# Nanobody interface with ribose-phosphate pyrophosphokinase

## The starting design

The starting design is a 124-residue nanobody modelled against a largely helical surface of ribose-phosphate pyrophosphokinase from Alphaproteobacteria. All structures here are predicted, and every binding outcome is inferred from them, not measured.

Target sequence, possibly a single domain: MFDPIEVRELLIGAARAGNALTYSQMLRLLGYRFTRPKMRALCKVLDSIDQDGRVAGEPDLAVLVVRQSDGLPGQGWFVARSHLAETMKGTWPLDWEGADAKAYVKLHQEQAFEYWRER

Starting nanobody: QVQLQESGGGLVQPGGSLRLSCAASGFTFSHHYMSWVRQAPEKGLEWVSTILGSGRSSYYKDSVKGRFTVSRDNAKNTLYLQMNSLKPEDAAQYYCAREQHAGGSLPGGVELLRGQGTQVTVSS

A model of the two together, with the target as the first chain:
């Protein structure tokens, strides 16, 4: 459905510019209106892109796609980190939906911005 | 093979200082943010500090802010933690750490890669 190469190029462009994108903005750039099935399909492509990026030693890019309501990634991004959160007993940026979640997400986003700014 | 080796721990009095080091190998150090975490006896791991790959930005747990300084030397693949004004509650095994995706068990699953740690003891 989505072309992973095109999605990745959009994300790298956002990283170079130092910006996050909303799910609706991503879908619009890819030629779609926002619907939940399209958003779920996009999330699968985002997961695939990050798996490939890790093999290449690159920072994750899915963290740059956020909800308009609170500026945080969707629940799936946080669910992937649930084991880490349990290991840390809630001390590693503690709250997946509050101020700590925003700080943790920003940390990941800033690492991507740093990496791509000069590439 | 990714390897992390902490050093510099020891015994200090309250109010004293220590500088921890972490030697990294097996990955492109400057491409990864790095963290310090600690574990006191019979407690879970506690996040202490994080520094971005470039060293430009650093983040701290509130209780150590102003007392601890994280830094890195990317030419030497080394992470540092300068600990000043140490308190008894800072006593712990300290680990340098990096996030790593667990192989195969969950798509996108994340775990913490860390070394063997170095002990910090603060006694009056």

Numbering is sequential along each chain, not by an antibody scheme. CDR1 and CDR2 lie along the target helix carrying Leu107, His108, Gln111 and Glu114. CDR3 reaches target Arg54, Ala80, Leu84 and Tyr104, while the framework rests against target Met88, Thr91 and Trp92.

## The CDR loops across the target helices

The first mutant is Y33V+H101Y. Binder Tyr33 lies against target Leu107, His108 and Gln111, hydrogen bonding to His108, and binder His101 bonds to target Arg54. What happens to predicted binding is that it goes up, making this the running best. Val33 touches only Gln111, while Tyr101 covers target Gln51 and Arg54. A smaller nonpolar residue may suit the helix, or the larger ring may help at 101; their effects cannot be separated.

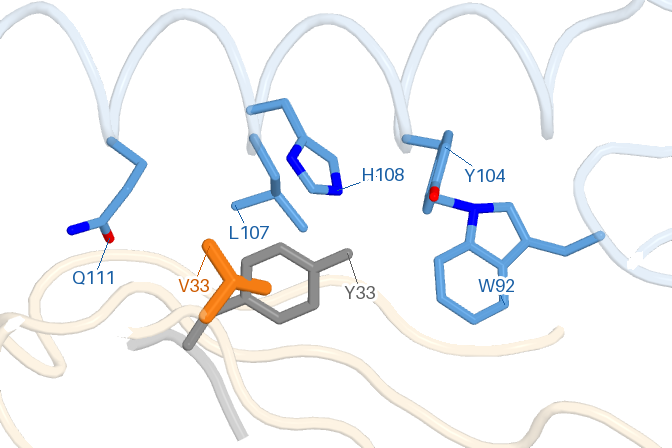
Y33V beside target Leu107, His108 and Gln111, with the old side chain gray, the new one orange and target residues blue. In every panel, a dashed line is a polar contact in that particular model; some don't hold up in repeat predictions, and the text doesn't count them.

In G53L+V110M, both original residues make backbone hydrogen bonds: binder Gly53 to target Gln111, and binder Val110 to target Ala80. Flag on this pair: possible large loss of predicted affinity. The model cannot place the mutant reliably, so crowding by the longer side chains is only a guess.

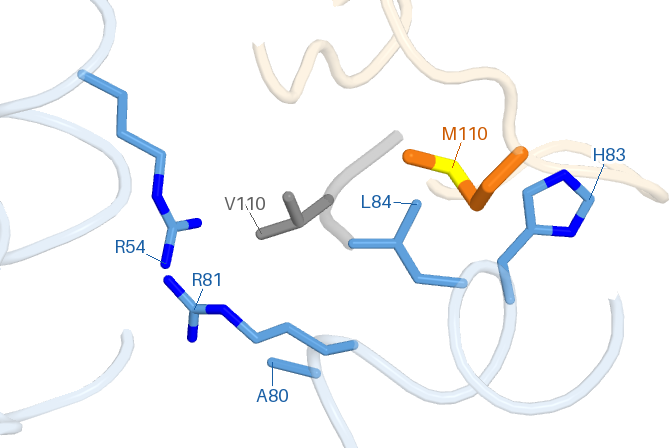
V110M laid onto the earlier design's pose, near target Arg54, Ala80 and Arg81.

H31Y+S54Q replaces binder His31, which touches target Tyr115 and bonds to Gln111 and Arg119, and binder Ser54, which bonds to target Glu114. I'd call it a heavy loser for predicted binding. No dependable complex emerges to show why, though both replacements need more room.

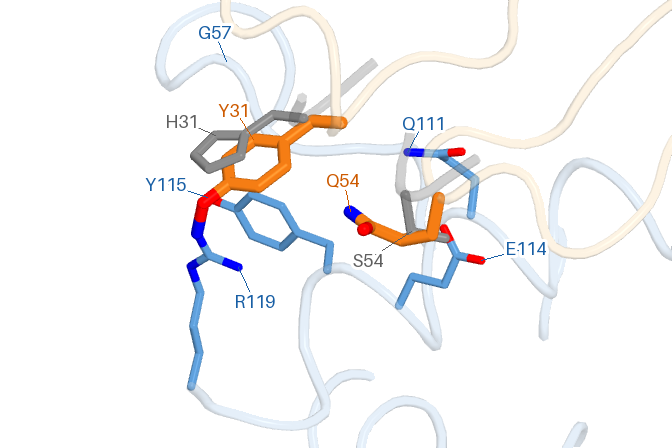
H31Y+S54Q with target Gln111, Glu114, Tyr115 and Arg119.

G108M+L112A alters CDR3, where Gly108 grazes target Gln51, Arg54 and Ala80, and binder Leu112 nestles against target Leu84 and Met88. This binder is predicted to underperform the running best by a wide margin. Its placement is uncertain. Alanine may leave a hydrophobic patch uncovered, but the added methionine could also be responsible.

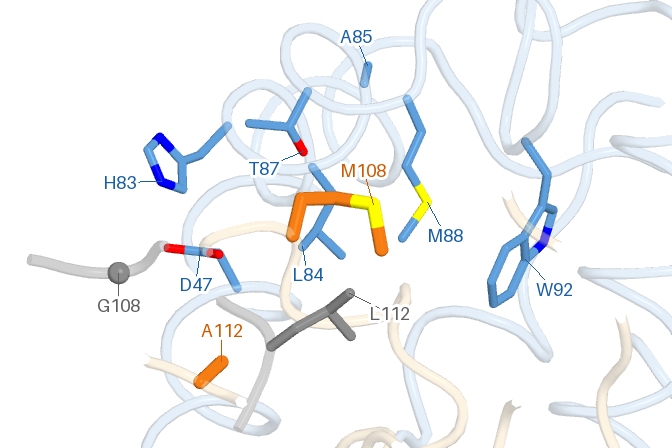
G108M+L112A laid onto the earlier design's pose, with target Asp47, Leu84, Met88 and Trp92.

H31S+V33Q changes binder His31, beside target Tyr115 and Arg119, and binder Val33, against target Gln111. Predicted binding goes down. Ser31 loses the Arg119 bond, Gln33 bonds to target His108, and binder Tyr59 lets go of target Asp100. The new hydrogen bond may not repay the cost of taking a polar amide out of water.

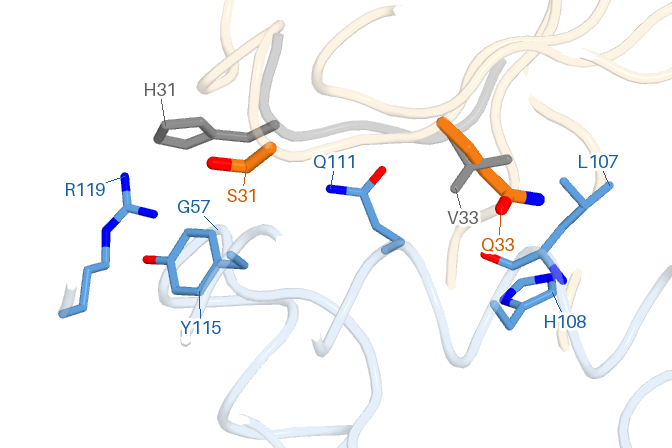
H31S+V33Q with target His108, Gln111, Tyr115 and Arg119.

V110G+E111K replaces binder Val110, whose side chain meets target Arg54 and Arg81, and binder Glu111, which only brushes target His83 and Leu84. Flag on these mutations: a possible steep drop in computed affinity. There is no trustworthy pose to inspect. Glycine could loosen the loop, and lysine brings positive charge toward a region bearing arginines.

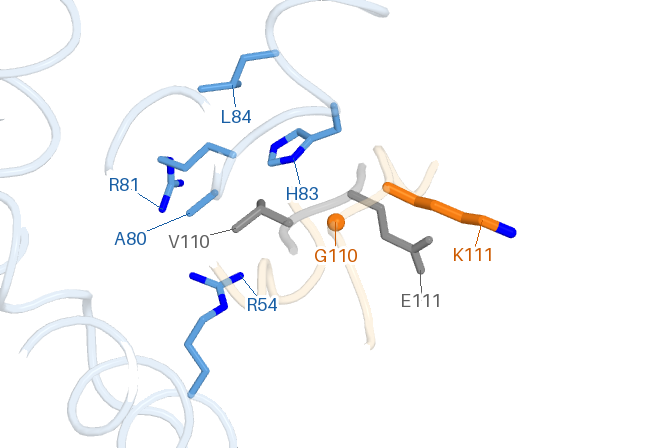
V110G+E111K with target Arg54, Arg81, His83 and Leu84.

G53S+Y101F changes binder Gly53, backbone-bonded to target Gln111, and binder Tyr101, lying on target Gln51 and Arg54. On the prediction, I'd call this a loser for binding. Ser53 still bonds to Gln111, but Phe101 touches only Arg54, and binder Arg56 loses its salt bridge to target Glu114. Even a small side chain at 53 may shift CDR2, though the missing hydroxyl at 101 could contribute.

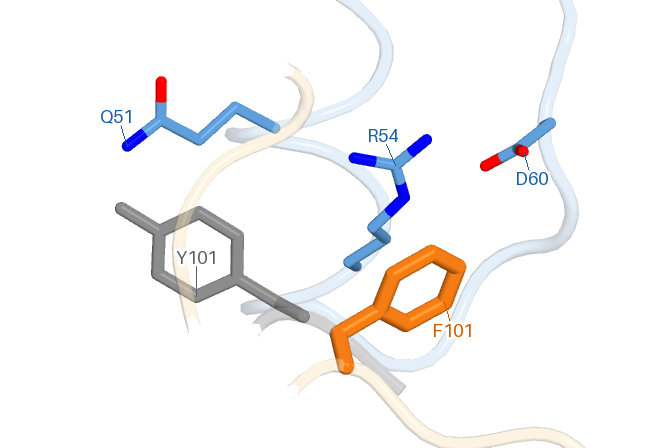
Y101F beside target Gln51, Arg54 and Asp60.

V33L+G109K replaces binder Val33, which reaches only target Gln111, and binder Gly109, which skims target Arg54 and Ala80. The mutant is predicted to outbind the running best, and both mutations carry forward. Leu33 spans target Leu107, His108 and Gln111, while Lys109 lies on Ala80 and bonds to the backbone of target Val79. Leucine plausibly fills space that valine leaves open, although the lysine may share the credit.

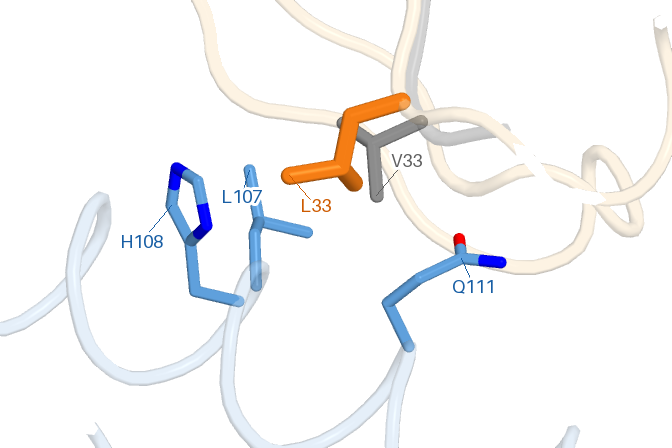
V33L against target Leu107, His108 and Gln111.

## Along the helix carrying target Gln111

H31Y+L33Y puts tyrosines in place of binder His31, next to target Tyr115 and Arg119, and binder Leu33, on target Leu107, His108 and Gln111. What happens to modelled binding is that it falls sharply. Tyr31 keeps histidine's partners and Tyr33 bonds to His108, but binder Tyr59 loses target Asp100. That contact is also absent with Gln33 and in the starting design, suggesting that bonding from 33 to His108 may seat the nanobody less favorably.

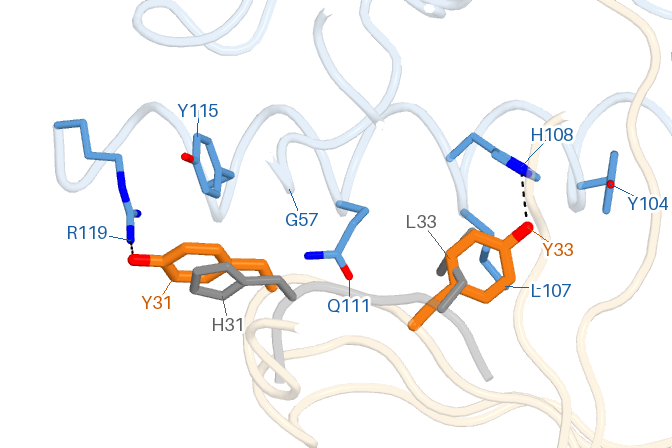
H31Y+L33Y with target Leu107, His108, Tyr115 and Arg119.

L52T+G53Q changes binder Leu52, which covers target Leu107, Glu110 and Gln111, and binder Gly53, bonded to that same glutamine. Flag on this mutant: possible major loss of predicted affinity. Thr52 hardly reaches the helix, Gln53 touches Gln111 without the backbone bond, and binder His31 loses its own bond to Gln111. Thinner packing and a disturbed backbone fit are both plausible causes.

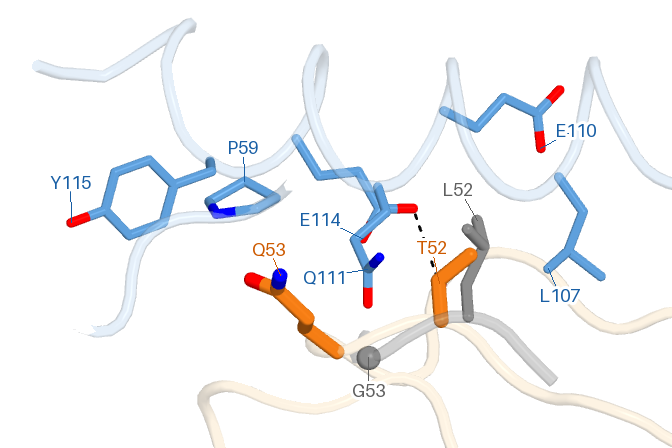
L52T+G53Q with target Leu107, Glu110, Gln111 and Glu114.

L52Y+Y101P replaces the same helix-covering leucine along with binder Tyr101, now against target Asp50, Gln51 and Arg54. I'd expect this one to be a loser for binding, by a long way. Tyr52 sits on target Glu110 and Glu114, binder Ser54 loses its Glu114 bond, and Pro101 retains only Arg54. The bulky ring at 52 may displace the neighboring part of CDR2.

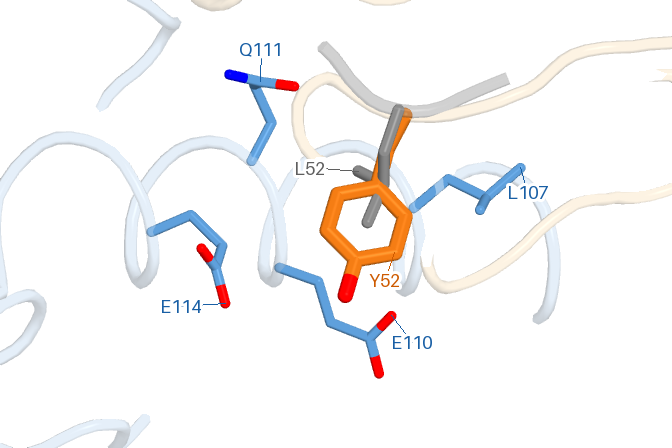
L52Y beside target Leu107, Glu110, Gln111 and Glu114.

In R56K+Y59E, the original binder Arg56 pairs with target Glu114 near the like-charged Arg117, and binder Tyr59 contacts target Asp100 and Ala103. This binder roughly matches the running best in predicted binding, and neither mutation is kept. Lys56 scarcely reaches Glu114, while Glu59 gives up Asp100 and forms a salt bridge with target Lys106. The gains and losses appear to cancel.

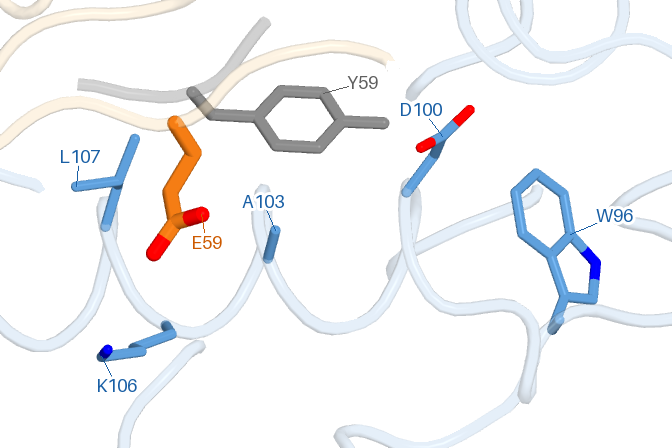
Y59E among target Asp100, Ala103, Lys106 and Leu107.

## The helix end and the surface around target Arg54

H31Q+Y101P changes binder His31, which contacts target Gln111, Tyr115 and Arg119, and binder Tyr101, on target Asp50, Gln51 and Arg54. Computed binding goes up, and this mutant becomes the running best. Gln31 keeps Gln111 and Tyr115 but drops Arg119, Pro101 rests on target Arg54 and Val55, and binder Ser57 gains a bond to target Glu110. Proline may stiffen CDR3 usefully, though neither mutation is tested alone. Its presence here points to L52Y as the likelier problem in L52Y+Y101P.

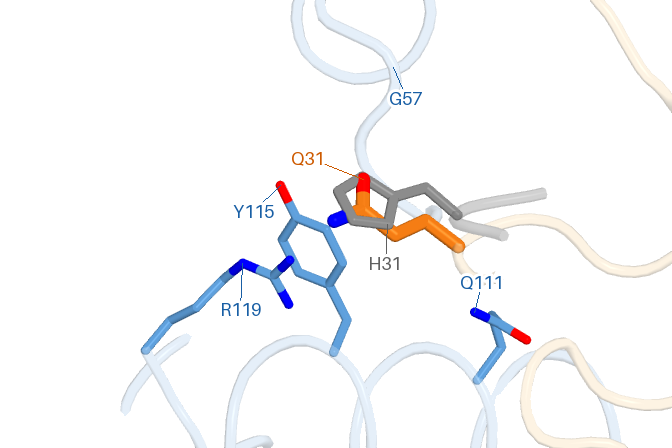
H31Q beside target Gln111, Tyr115 and Arg119.

S54T+G108T replaces binder Ser54, bonded to target Glu114, and binder Gly108, in glancing contact with target Gln51, Arg54 and Ala80. Flag on the threonine pair: possible loss of modelled affinity. Thr54 keeps the Glu114 bond and Thr108 bonds to target Asp47, while binder Leu106 leaves target His83. The contacts, mostly gains, do not readily explain the decline.

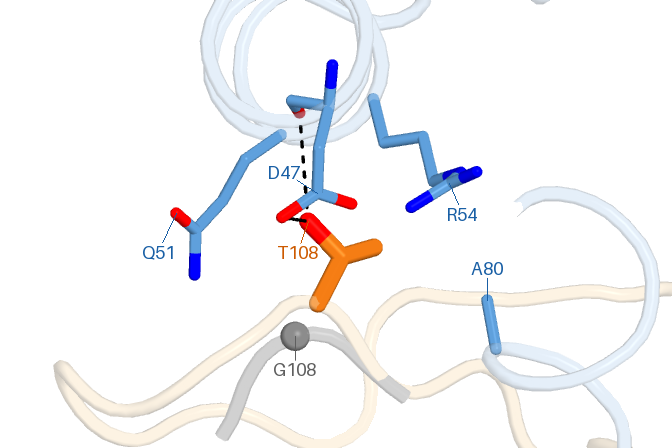
G108T with target Asp47, Gln51, Arg54 and Ala80.

G53A+E99R changes binder Gly53, at target Gln111, and binder Glu99, which forms a salt bridge with target Arg81 and a hydrogen bond with target Tyr104. I'd call it a severe loser for predicted binding. The model settles on no reliable arrangement. Arg99 would probably repel Arg81, and the methyl at 53 may crowd the helix.

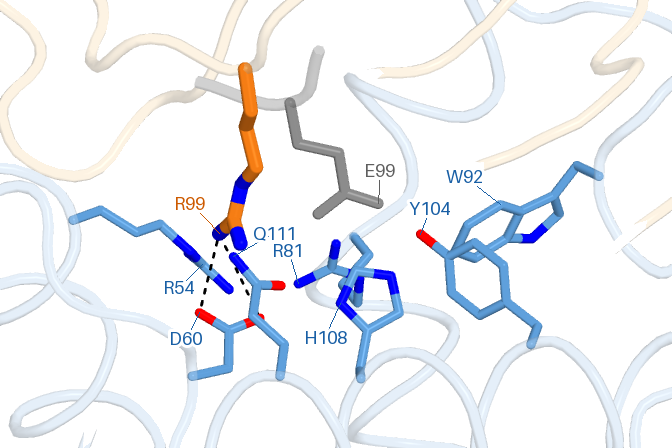
E99R among target Arg54, Arg81, Tyr104 and His108.

## The whole interface

The overall best is the H31Q+Y101P mutant, which differs from the start by H31Q+Y33L+H101P+G109K. Its predicted binding is far better than the starting design's, and its interface is modelled with confidence.

Final nanobody: QVQLQESGGGLVQPGGSLRLSCAASGFTFSQHLMSWVRQAPEKGLEWVSTILGSGRSSYYKDSVKGRFTVSRDNAKNTLYLQMNSLKPEDAAQYYCAREQPAGGSLPGKVELLRGQGTQVTVSS

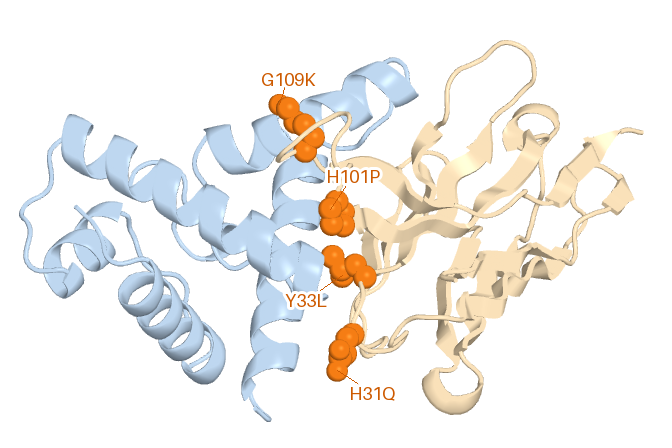
The final complex, with the target pale blue, the binder pale orange and side chains that differ from the start as orange spheres.

Along the target's Gln111 helix, the predictions favor leucine at binder positions 33 and 52, glycine at 53, and modest polar side chains nearby: glutamine at 31 and serine at 54. In CDR3 they favor an acidic residue at 99 facing target Arg81, proline at 101, lysine at 109 reaching the target backbone, and hydrophobic Val110 and Leu112. The framework contacts with target Met88, Thr91 and Trp92 persist but are untested by mutation.

The predictions disfavor tyrosine at binder position 31, tyrosine or glutamine at 33, threonine or tyrosine at 52, added side chains at 53 or 108, charge reversal at 99, and trimming 110 or 112. Because every mutant carries paired mutations, these preferences are inferences. Overall, well-sized nonpolar packing and preserved backbone bonds to target Gln111 and Ala80 appear to matter more than extra side-chain hydrogen bonds.